# Tuning a Minibinder Against a Barstar-Domain Protein

The target is a barstar (barnase inhibitor) domain-containing protein from Pseudomonadota, and the binder is a 92-residue minibinder.

Target sequence: MNRFSVDGKALGDWAKFHDYFAGEFGFPGYYGRNMDAWNDCMSDYCYEHGIVSLRIDDAGALKERNPEIFAALVECSAFINWRATKEGGDPLIVLSYWA

Starting binder: GSLTKEEAVAELKKIIKEVEAEDIDEKAKEKLIEMFEDLAKKIKGPILDSMKERILMLAKLAIKYVEENFPPEAAQSLKDQIALVVEMVENQ

Co-folded model of the target and the binder:
Amino acid sequence: MNRFSVDGKALGDWAKFHDYFAGEFGFPGYYGRNMDAWNDCMSDYCYEHGIVSLRIDDAGALKERNPEIFAALVECSAFINWRATKEGGDPLIVLSYWA
Amino acid sequence: GSLTKEEAVAELKKIIKEVEAEDIDEKAKEKLIEMFEDLAKKIKGPILDSMKERILMLAKLAIKYVEENFPPEAAQSLKDQIALVVEMVENQ
């Protein structure tokens, strides 16, 4: 299991959100900086490197500052897990937060 | 018949050489080459249904980039080559 943590404030706008994930997870140069691209690039990372555990510190601040980003992260994490497990595979990402 | 995995990877390598040879924007060229290299990497391994979806999405992105950056005749030739790879993936 690959453990990551990020301050929720560091994800507080879309530019910072995409910069964090593209940098931390080494997304390719053609990364489209949208959640469809995030779904695919994050899935590719997890299939190559194993399950990701991502803790969001101060997730309440993220949720308050930009509820759209918070919702997208939660929903897309659930989506890639559903897509992986509906075929009998393993979940890809464990998202943890208190908000 | 569709291509084998080895033939599809070889087709992707041919596409990369054709992209390298074209006089197009250098940043677009770099992104396209990266896309086709990533496609080749994905195809070499086992192709599960969820990987199929991601491969097909990446192929669609590559087709869009080709359409946007190449003259129509060159774009059509590359799209035809990509279609051979897509057919192989769909038959997995």
């Amino acid at each position: 299991m690959n453990r990551f943590s990020v301050d929720g404030k560091a994800l507080g706008d879309w530019a910072k959100f995409h910069d964090y994930f593209a940098g931390e997870f080494g997304f390719p140069g053609y990364y489209g900086r949208n959640m469809d691209a995030w779904n695919d690039c994050m899935s590719d990372y997890c299939y190559e490197h194993g399950i990701v555990s991502l803790r969001i510190d101060d997730a309440g601040a993220l949720k308050e500052r930009n509820p759209e980003i918070f919702a997208a992260l939660v929903e897309c994490s659930a989506f890639i897990n559903w897509r992986a497990t509906k075929e009998g595979g393993d979940p890809l990402i464990v998202l943890s937060y208190w908000a | 018949g569709s291509l084998t995995k080895e033939e599809a990877v070889a087709e992707l390598k041919k596409i990369i050489k054709e992209v390298e040879a074209e006089d197009i924007d250098e940043k677009a060229k770099e992104k396209l080459i990266e896309m086709f290299e990533d496609l080749a990497k994905k195809i070499k391994g086992p192709i599960l249904d969820s990987m199929k979806e991601r491969i097909l999405m990446l192929a669609k992105l590559a087709i869009k980039y080709v359409e946007e950056n190449f003259p129509p005749e060159a774009a059509q030739s590359l799209k035809d080559q990509i279609a051979l790879v897509v057919e192989m993936v769909e038959n997995q």

The site has two parts: a target loop presenting Pro28, Gly29 and Tyr30, and a largely acidic helical surface carrying Asp40, Ser43, Asp44, Tyr47, Glu48, Arg83 and Glu87. The binder meets them with helices 2 and 3.

Every structure and effect described here is computed, and none has been confirmed by experiment. Each step mutates the reference, meaning the best design so far, and is judged against it.

## Step 1: M35Y

Binder Met35, in helix 2, rests against target Tyr30. Tyrosine here is strongly disfavored by the calculation. The variant has no reliable binding pose, perhaps because a rigid ring cannot fit where flexible methionine does.

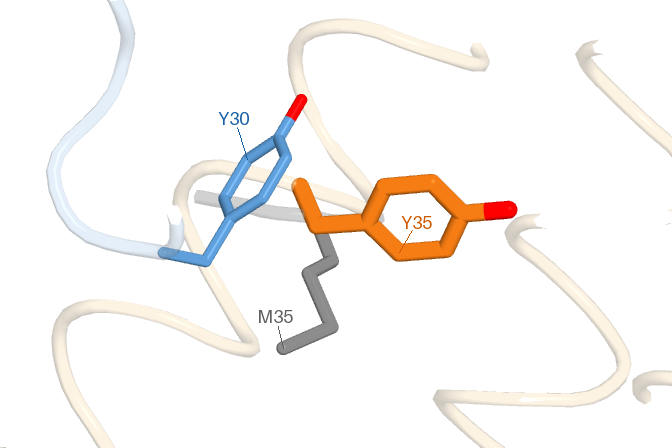
M35Y overlaid on the reference pose beside target Tyr30, with the old side chain gray, the new one orange and target residues blue. Here and below, any dashes link polar atoms that lie close in one sampled model; some don't hold up in repeat predictions, and the text doesn't count them.

## Step 2: D49P

Binder Asp49, in helix 3, lies near another negative charge, target Glu87. Predicted binding is stronger with proline, and this variant becomes the reference. Pro49 sits against that glutamate, probably replacing repulsion with a neutral contact.

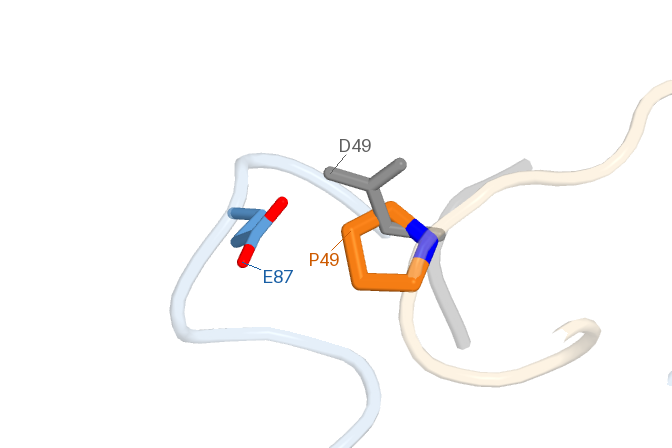
D49P beside target Glu87.

## Step 3: R54H

Binder Arg54, in helix 3, touches target Asp40, Ser43 and Tyr47, forms a salt bridge with Asp44 and lies near positively charged Arg83. Histidine is predicted to be very harmful. The binder can no longer be placed with confidence, and a likely cause is that short, mostly neutral histidine cannot sustain the salt bridge.

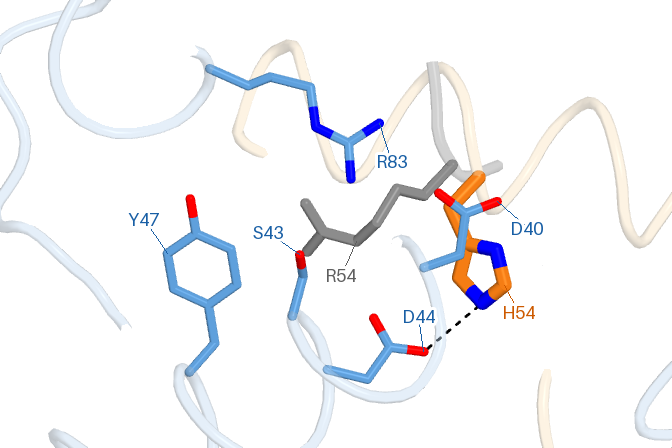
R54H among target Asp40, Ser43, Asp44, Tyr47 and Arg83.

## Step 4: K31H/L58F

Binder Lys31, in helix 2, lies across target Gly29 and Tyr30, while binder Leu58 meets that tyrosine from helix 3. With both mutations, predicted binding is much weaker. No dependable pose emerges. Either new ring might crowd the target loop, but their effects cannot be separated.

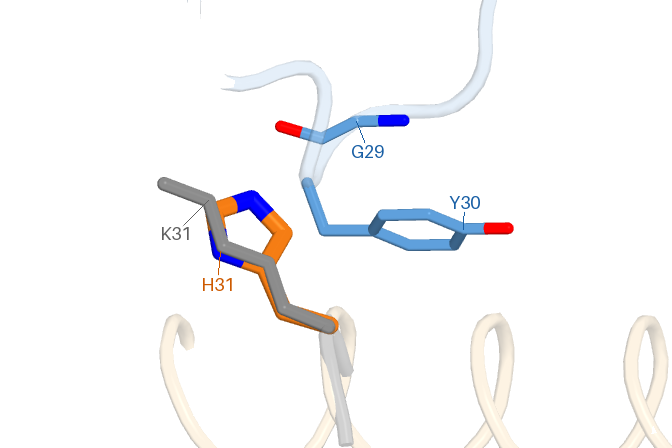
K31H beside target Gly29 and Tyr30.

## Step 5: P49N/R54Y

In binder helix 3, Pro49 touches target Glu87 and Arg54 pairs with target Asp44. The calculation heavily disfavors this double mutation. The binding geometry becomes uncertain. Loss of the positive charge would fit step 3, though removing the proline may also contribute.

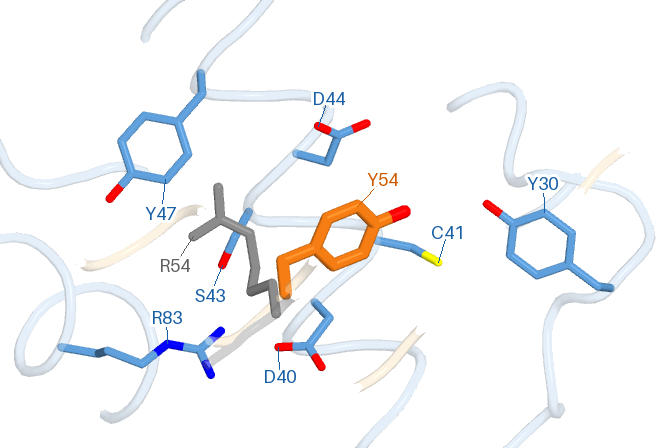
R54Y with nearby target residues, including Asp40, Ser43, Asp44 and Tyr47.

## Step 6: M57R

Binder Met57, in helix 3, only grazes target Asp40. Arginine is predicted to be very helpful, and it joins the reference. Arg57 forms a salt bridge with that aspartate, which apparently outweighs its closeness to target Arg83. Nearby, binder Ser50 gains contact with target Arg83 and a backbone hydrogen bond to target Glu87, while binder Glu53 loses its salt bridge to Arg83.

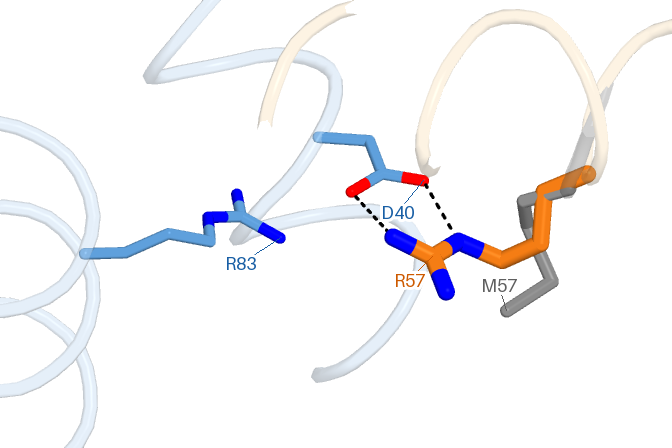
M57R beside target Asp40 and Arg83.

## Step 7: K13E/R54K

Binder Lys13, in helix 1, makes no lasting target contact, whereas Arg54 bridges to target Asp44 and touches Asp40, Ser43 and Tyr47. The pair is favored by the calculation, and both mutations are carried forward.

Lys54 keeps the Asp44 salt bridge and Asp40 contact, hydrogen-bonds to Ser43 and leaves Tyr47. It stays near target Arg83, with which binder Glu53 pairs again. Lysine may fit this polar patch more neatly, but neither mutation is tested alone, so the gain belongs to the pair.

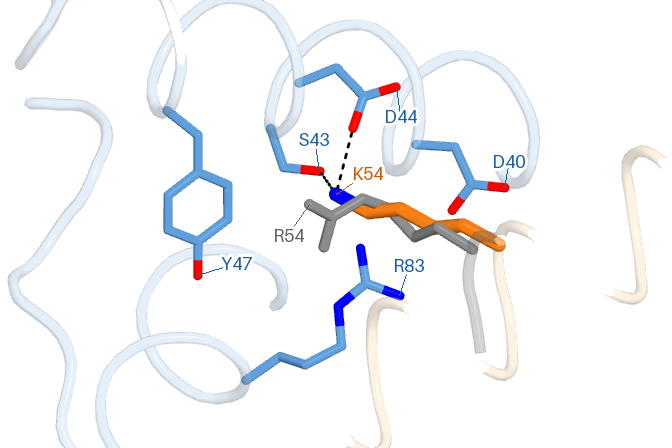
R54K among target Asp40, Ser43, Asp44, Tyr47 and Arg83.

## Step 8: E87A

The binder's own Glu87, in helix 4, has no consistent partner on the target. Alanine is predicted to be harmless but brings no clear gain, so the reference stands. Ala87 has no partner either, which probably explains the indifference.

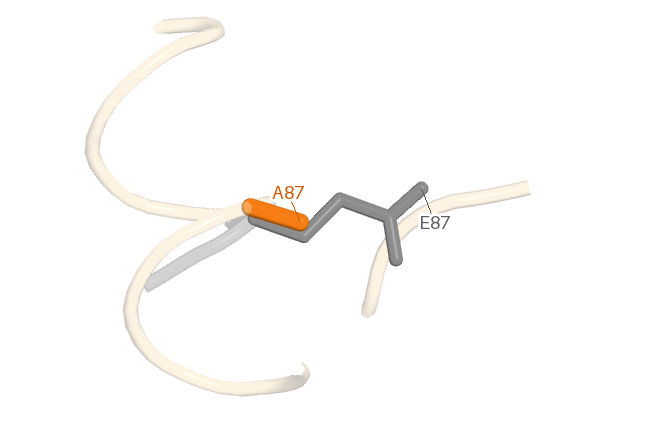
E87A on the binder, with no target residue close enough to draw.

## Step 9: R57P

Binder Arg57 reaches from helix 3 to pair with target Asp40. Proline makes predicted binding far weaker. The variant lacks a trustworthy pose, plausibly because proline both removes the charge and interrupts the helix's backbone hydrogen bonds.

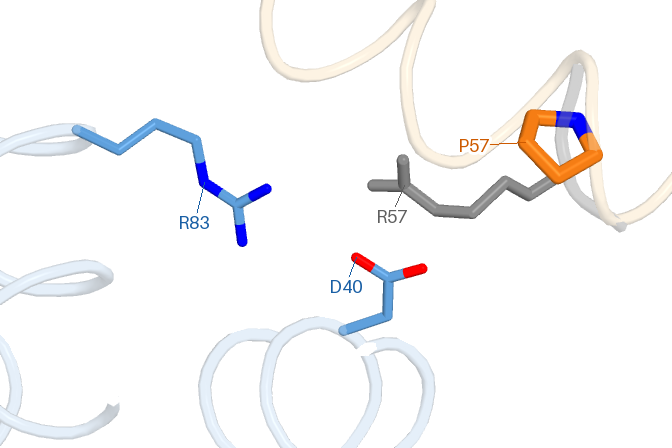
R57P beside target Asp40 and Arg83.

## Step 10: R57H

The same arginine, salt-bridged to target Asp40, now becomes histidine. This mutation is disfavored by the calculation, and arginine stays. His57 still hydrogen-bonds to the aspartate, suggesting that a polar contact is worth less here than a full charge pair.

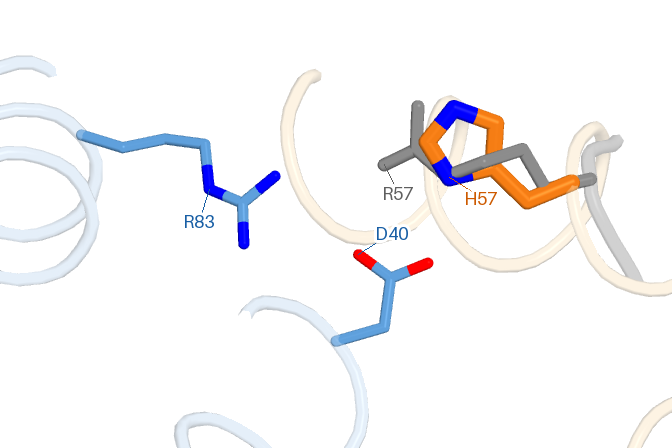
R57H beside target Asp40 and Arg83.

## Step 11: L48K

Leu48, in a binder loop, leans against target Glu87. Predicted binding is essentially unchanged with lysine, and the reference keeps leucine. Lys48 touches the same glutamate without forming a salt bridge, so an opposite charge nearby does not seem to be enough for a gain.

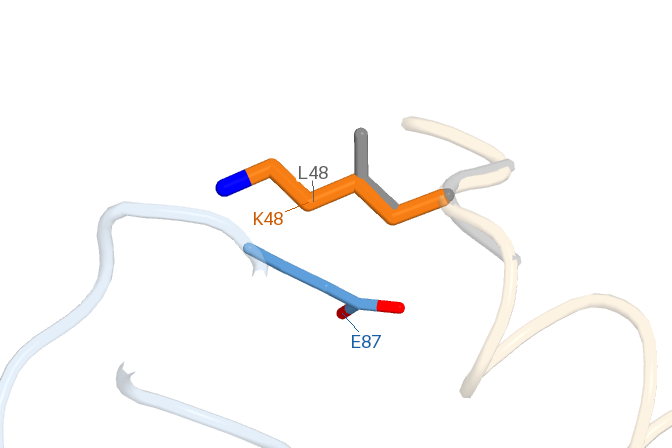
L48K beside target Glu87.

## Step 12: E34D/L61I

Binder Glu34, in helix 2, contacts target Pro28 and Tyr30 and hydrogen-bonds to the Gly29 backbone. Binder Leu61, in helix 3, also touches that tyrosine. Together the mutations are predicted to be very harmful. The complex has no well-defined arrangement, and the shorter acid, the differently branched isoleucine or both could be responsible.

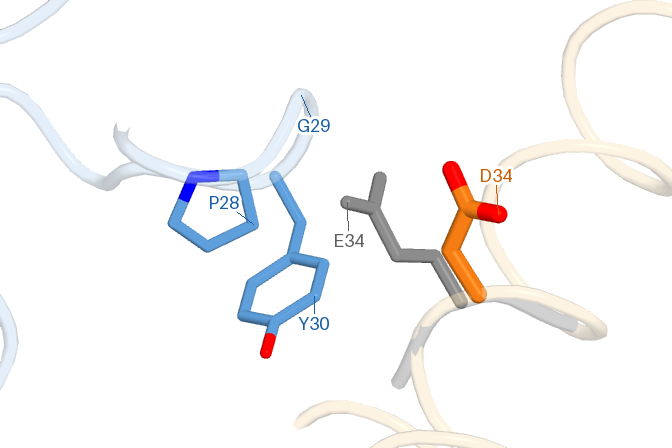
E34D, from the double mutation, beside target Pro28, Gly29 and Tyr30.

## Step 13: E53A

Binder Glu53, in helix 3, forms a salt bridge with target Arg83. With alanine, predicted binding is weaker. Ala53 holds no stable target contact. The glutamate probably helps by offsetting the positive charge of Arg83, which lies close to binder Lys54 and Arg57.

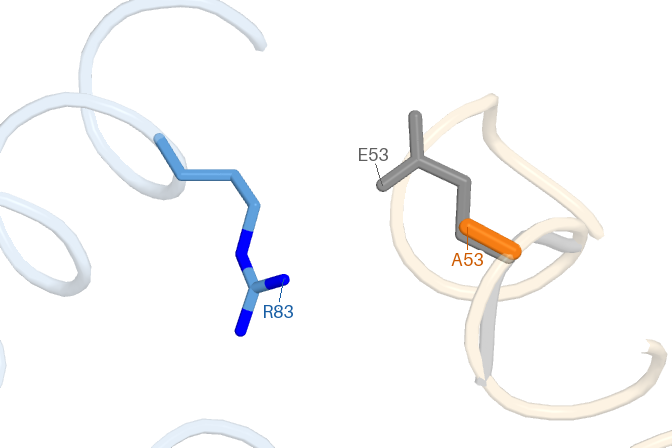
E53A beside target Arg83.

## Step 14: K54A

Binder Lys54, in helix 3, engages target Asp40, Ser43 and Asp44. Trimming it to alanine is strongly disfavored by the calculation. Ala54 keeps only the Asp40 contact. Binder Leu48 also parts from target Glu87, and binder Glu53 from target Arg83, so the lysine appears to help position this whole stretch.

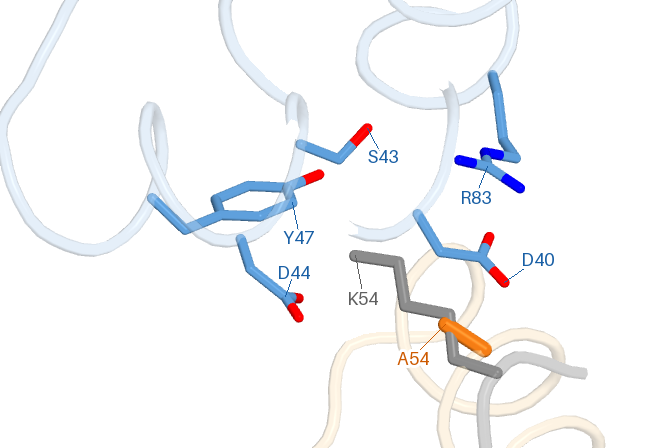
K54A among target Asp40, Ser43, Asp44, Tyr47 and Arg83.

## Step 15: K31R/L61F

Binder Lys31 covers target Gly29 and Tyr30 from helix 2, and binder Leu61 meets the tyrosine from helix 3. Predicted binding is much weaker for the double mutant. Arg31 only brushes the two loop residues, while Phe61 still contacts the tyrosine. Larger side chains may spoil the fit, though neither can be blamed individually.

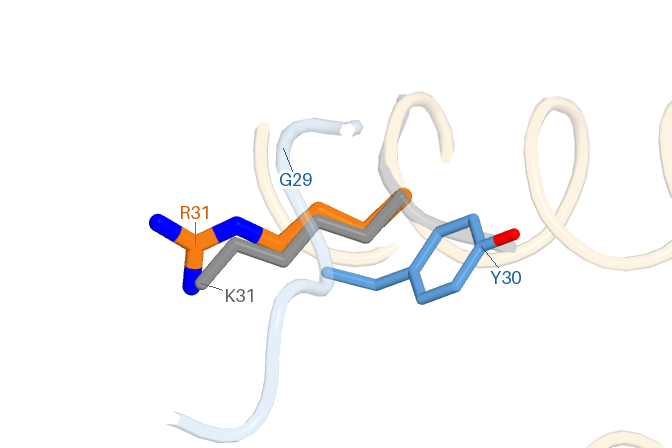
K31R beside target Gly29 and Tyr30.

## Step 16: E34D

Binder Glu34, which touches target Pro28 and Tyr30 and bonds to the Gly29 backbone, is now shortened on its own. The mutation is predicted to be very harmful. Asp34 retains only the tyrosine contact, suggesting that the same charge is of little use without the reach. This mutation could account for step 12 by itself, leaving the effect of L61I unknown.

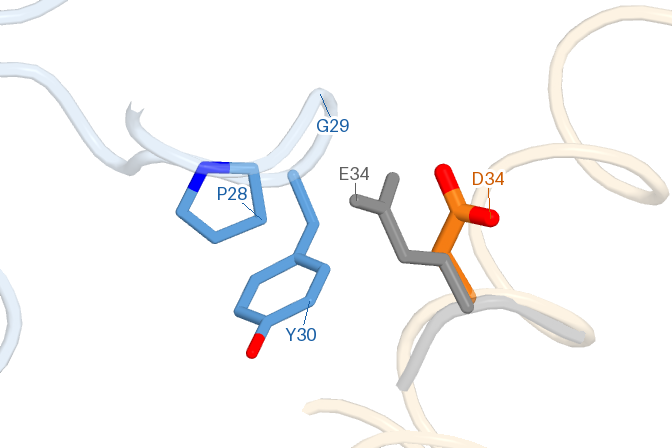
E34D alone, beside target Pro28, Gly29 and Tyr30.

## Step 17: M35E

Binder Met35, lying against target Tyr30 from helix 2, becomes glutamate. The calculation disfavors this by a wide margin. No reliable pose results, possibly because a charge is costly to bury against the ring. Together with step 1, this suggests a need for a flexible, nonpolar side chain.

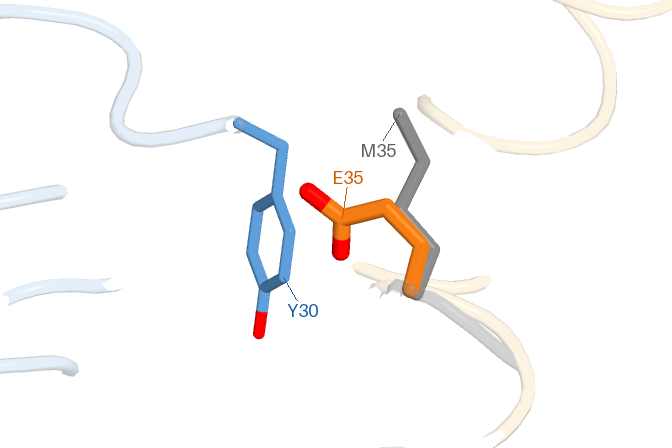
M35E overlaid on the reference pose beside target Tyr30.

## The resulting design

The best design is the reference from step 7, carrying K13E/D49P/R54K/M57R. Its predicted binding is far stronger than that of the start, and its interface is modelled with confidence.

Final binder: GSLTKEEAVAELEKIIKEVEAEDIDEKAKEKLIEMFEDLAKKIKGPILPSMKEKILRLAKLAIKYVEENFPPEAAQSLKDQIALVVEMVENQ

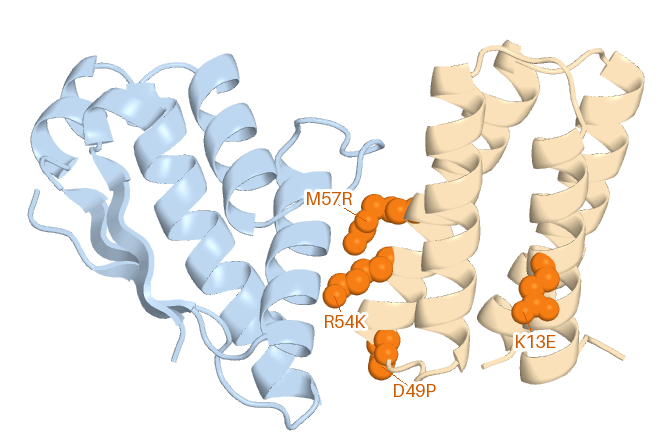
The whole final complex, with the target pale blue, the binder pale orange and side chains that differ from the start as orange spheres.

## What this target wants from a binder

Around target Tyr30, the predictions favor a close fit from binder Lys31, Glu34, Met35, Leu58 and Leu61. Position 34 appears to need glutamate's reach to the loop backbone, and position 35 prefers methionine to an aromatic ring or an acid. Replacements at 31, 58 and 61 are disfavored too, although they are tested only in pairs. Binder Asp38 hydrogen-bonds to the same tyrosine, and binder Lys41 and Lys42 pair with target Glu48 and Asp44, but these positions are never varied.

On the helical surface, the predictions favor matched charges: binder Lys54 for target Asp44, binder Arg57 for target Asp40, and binder Glu53 for target Arg83. Beside target Glu87, they prefer neutral proline to aspartate at binder position 49 and accept leucine or lysine at 48. They argue against shortening or neutralizing the side chains at 53, 54 and 57, putting proline at 57, and adding bulk around the target's tyrosine loop.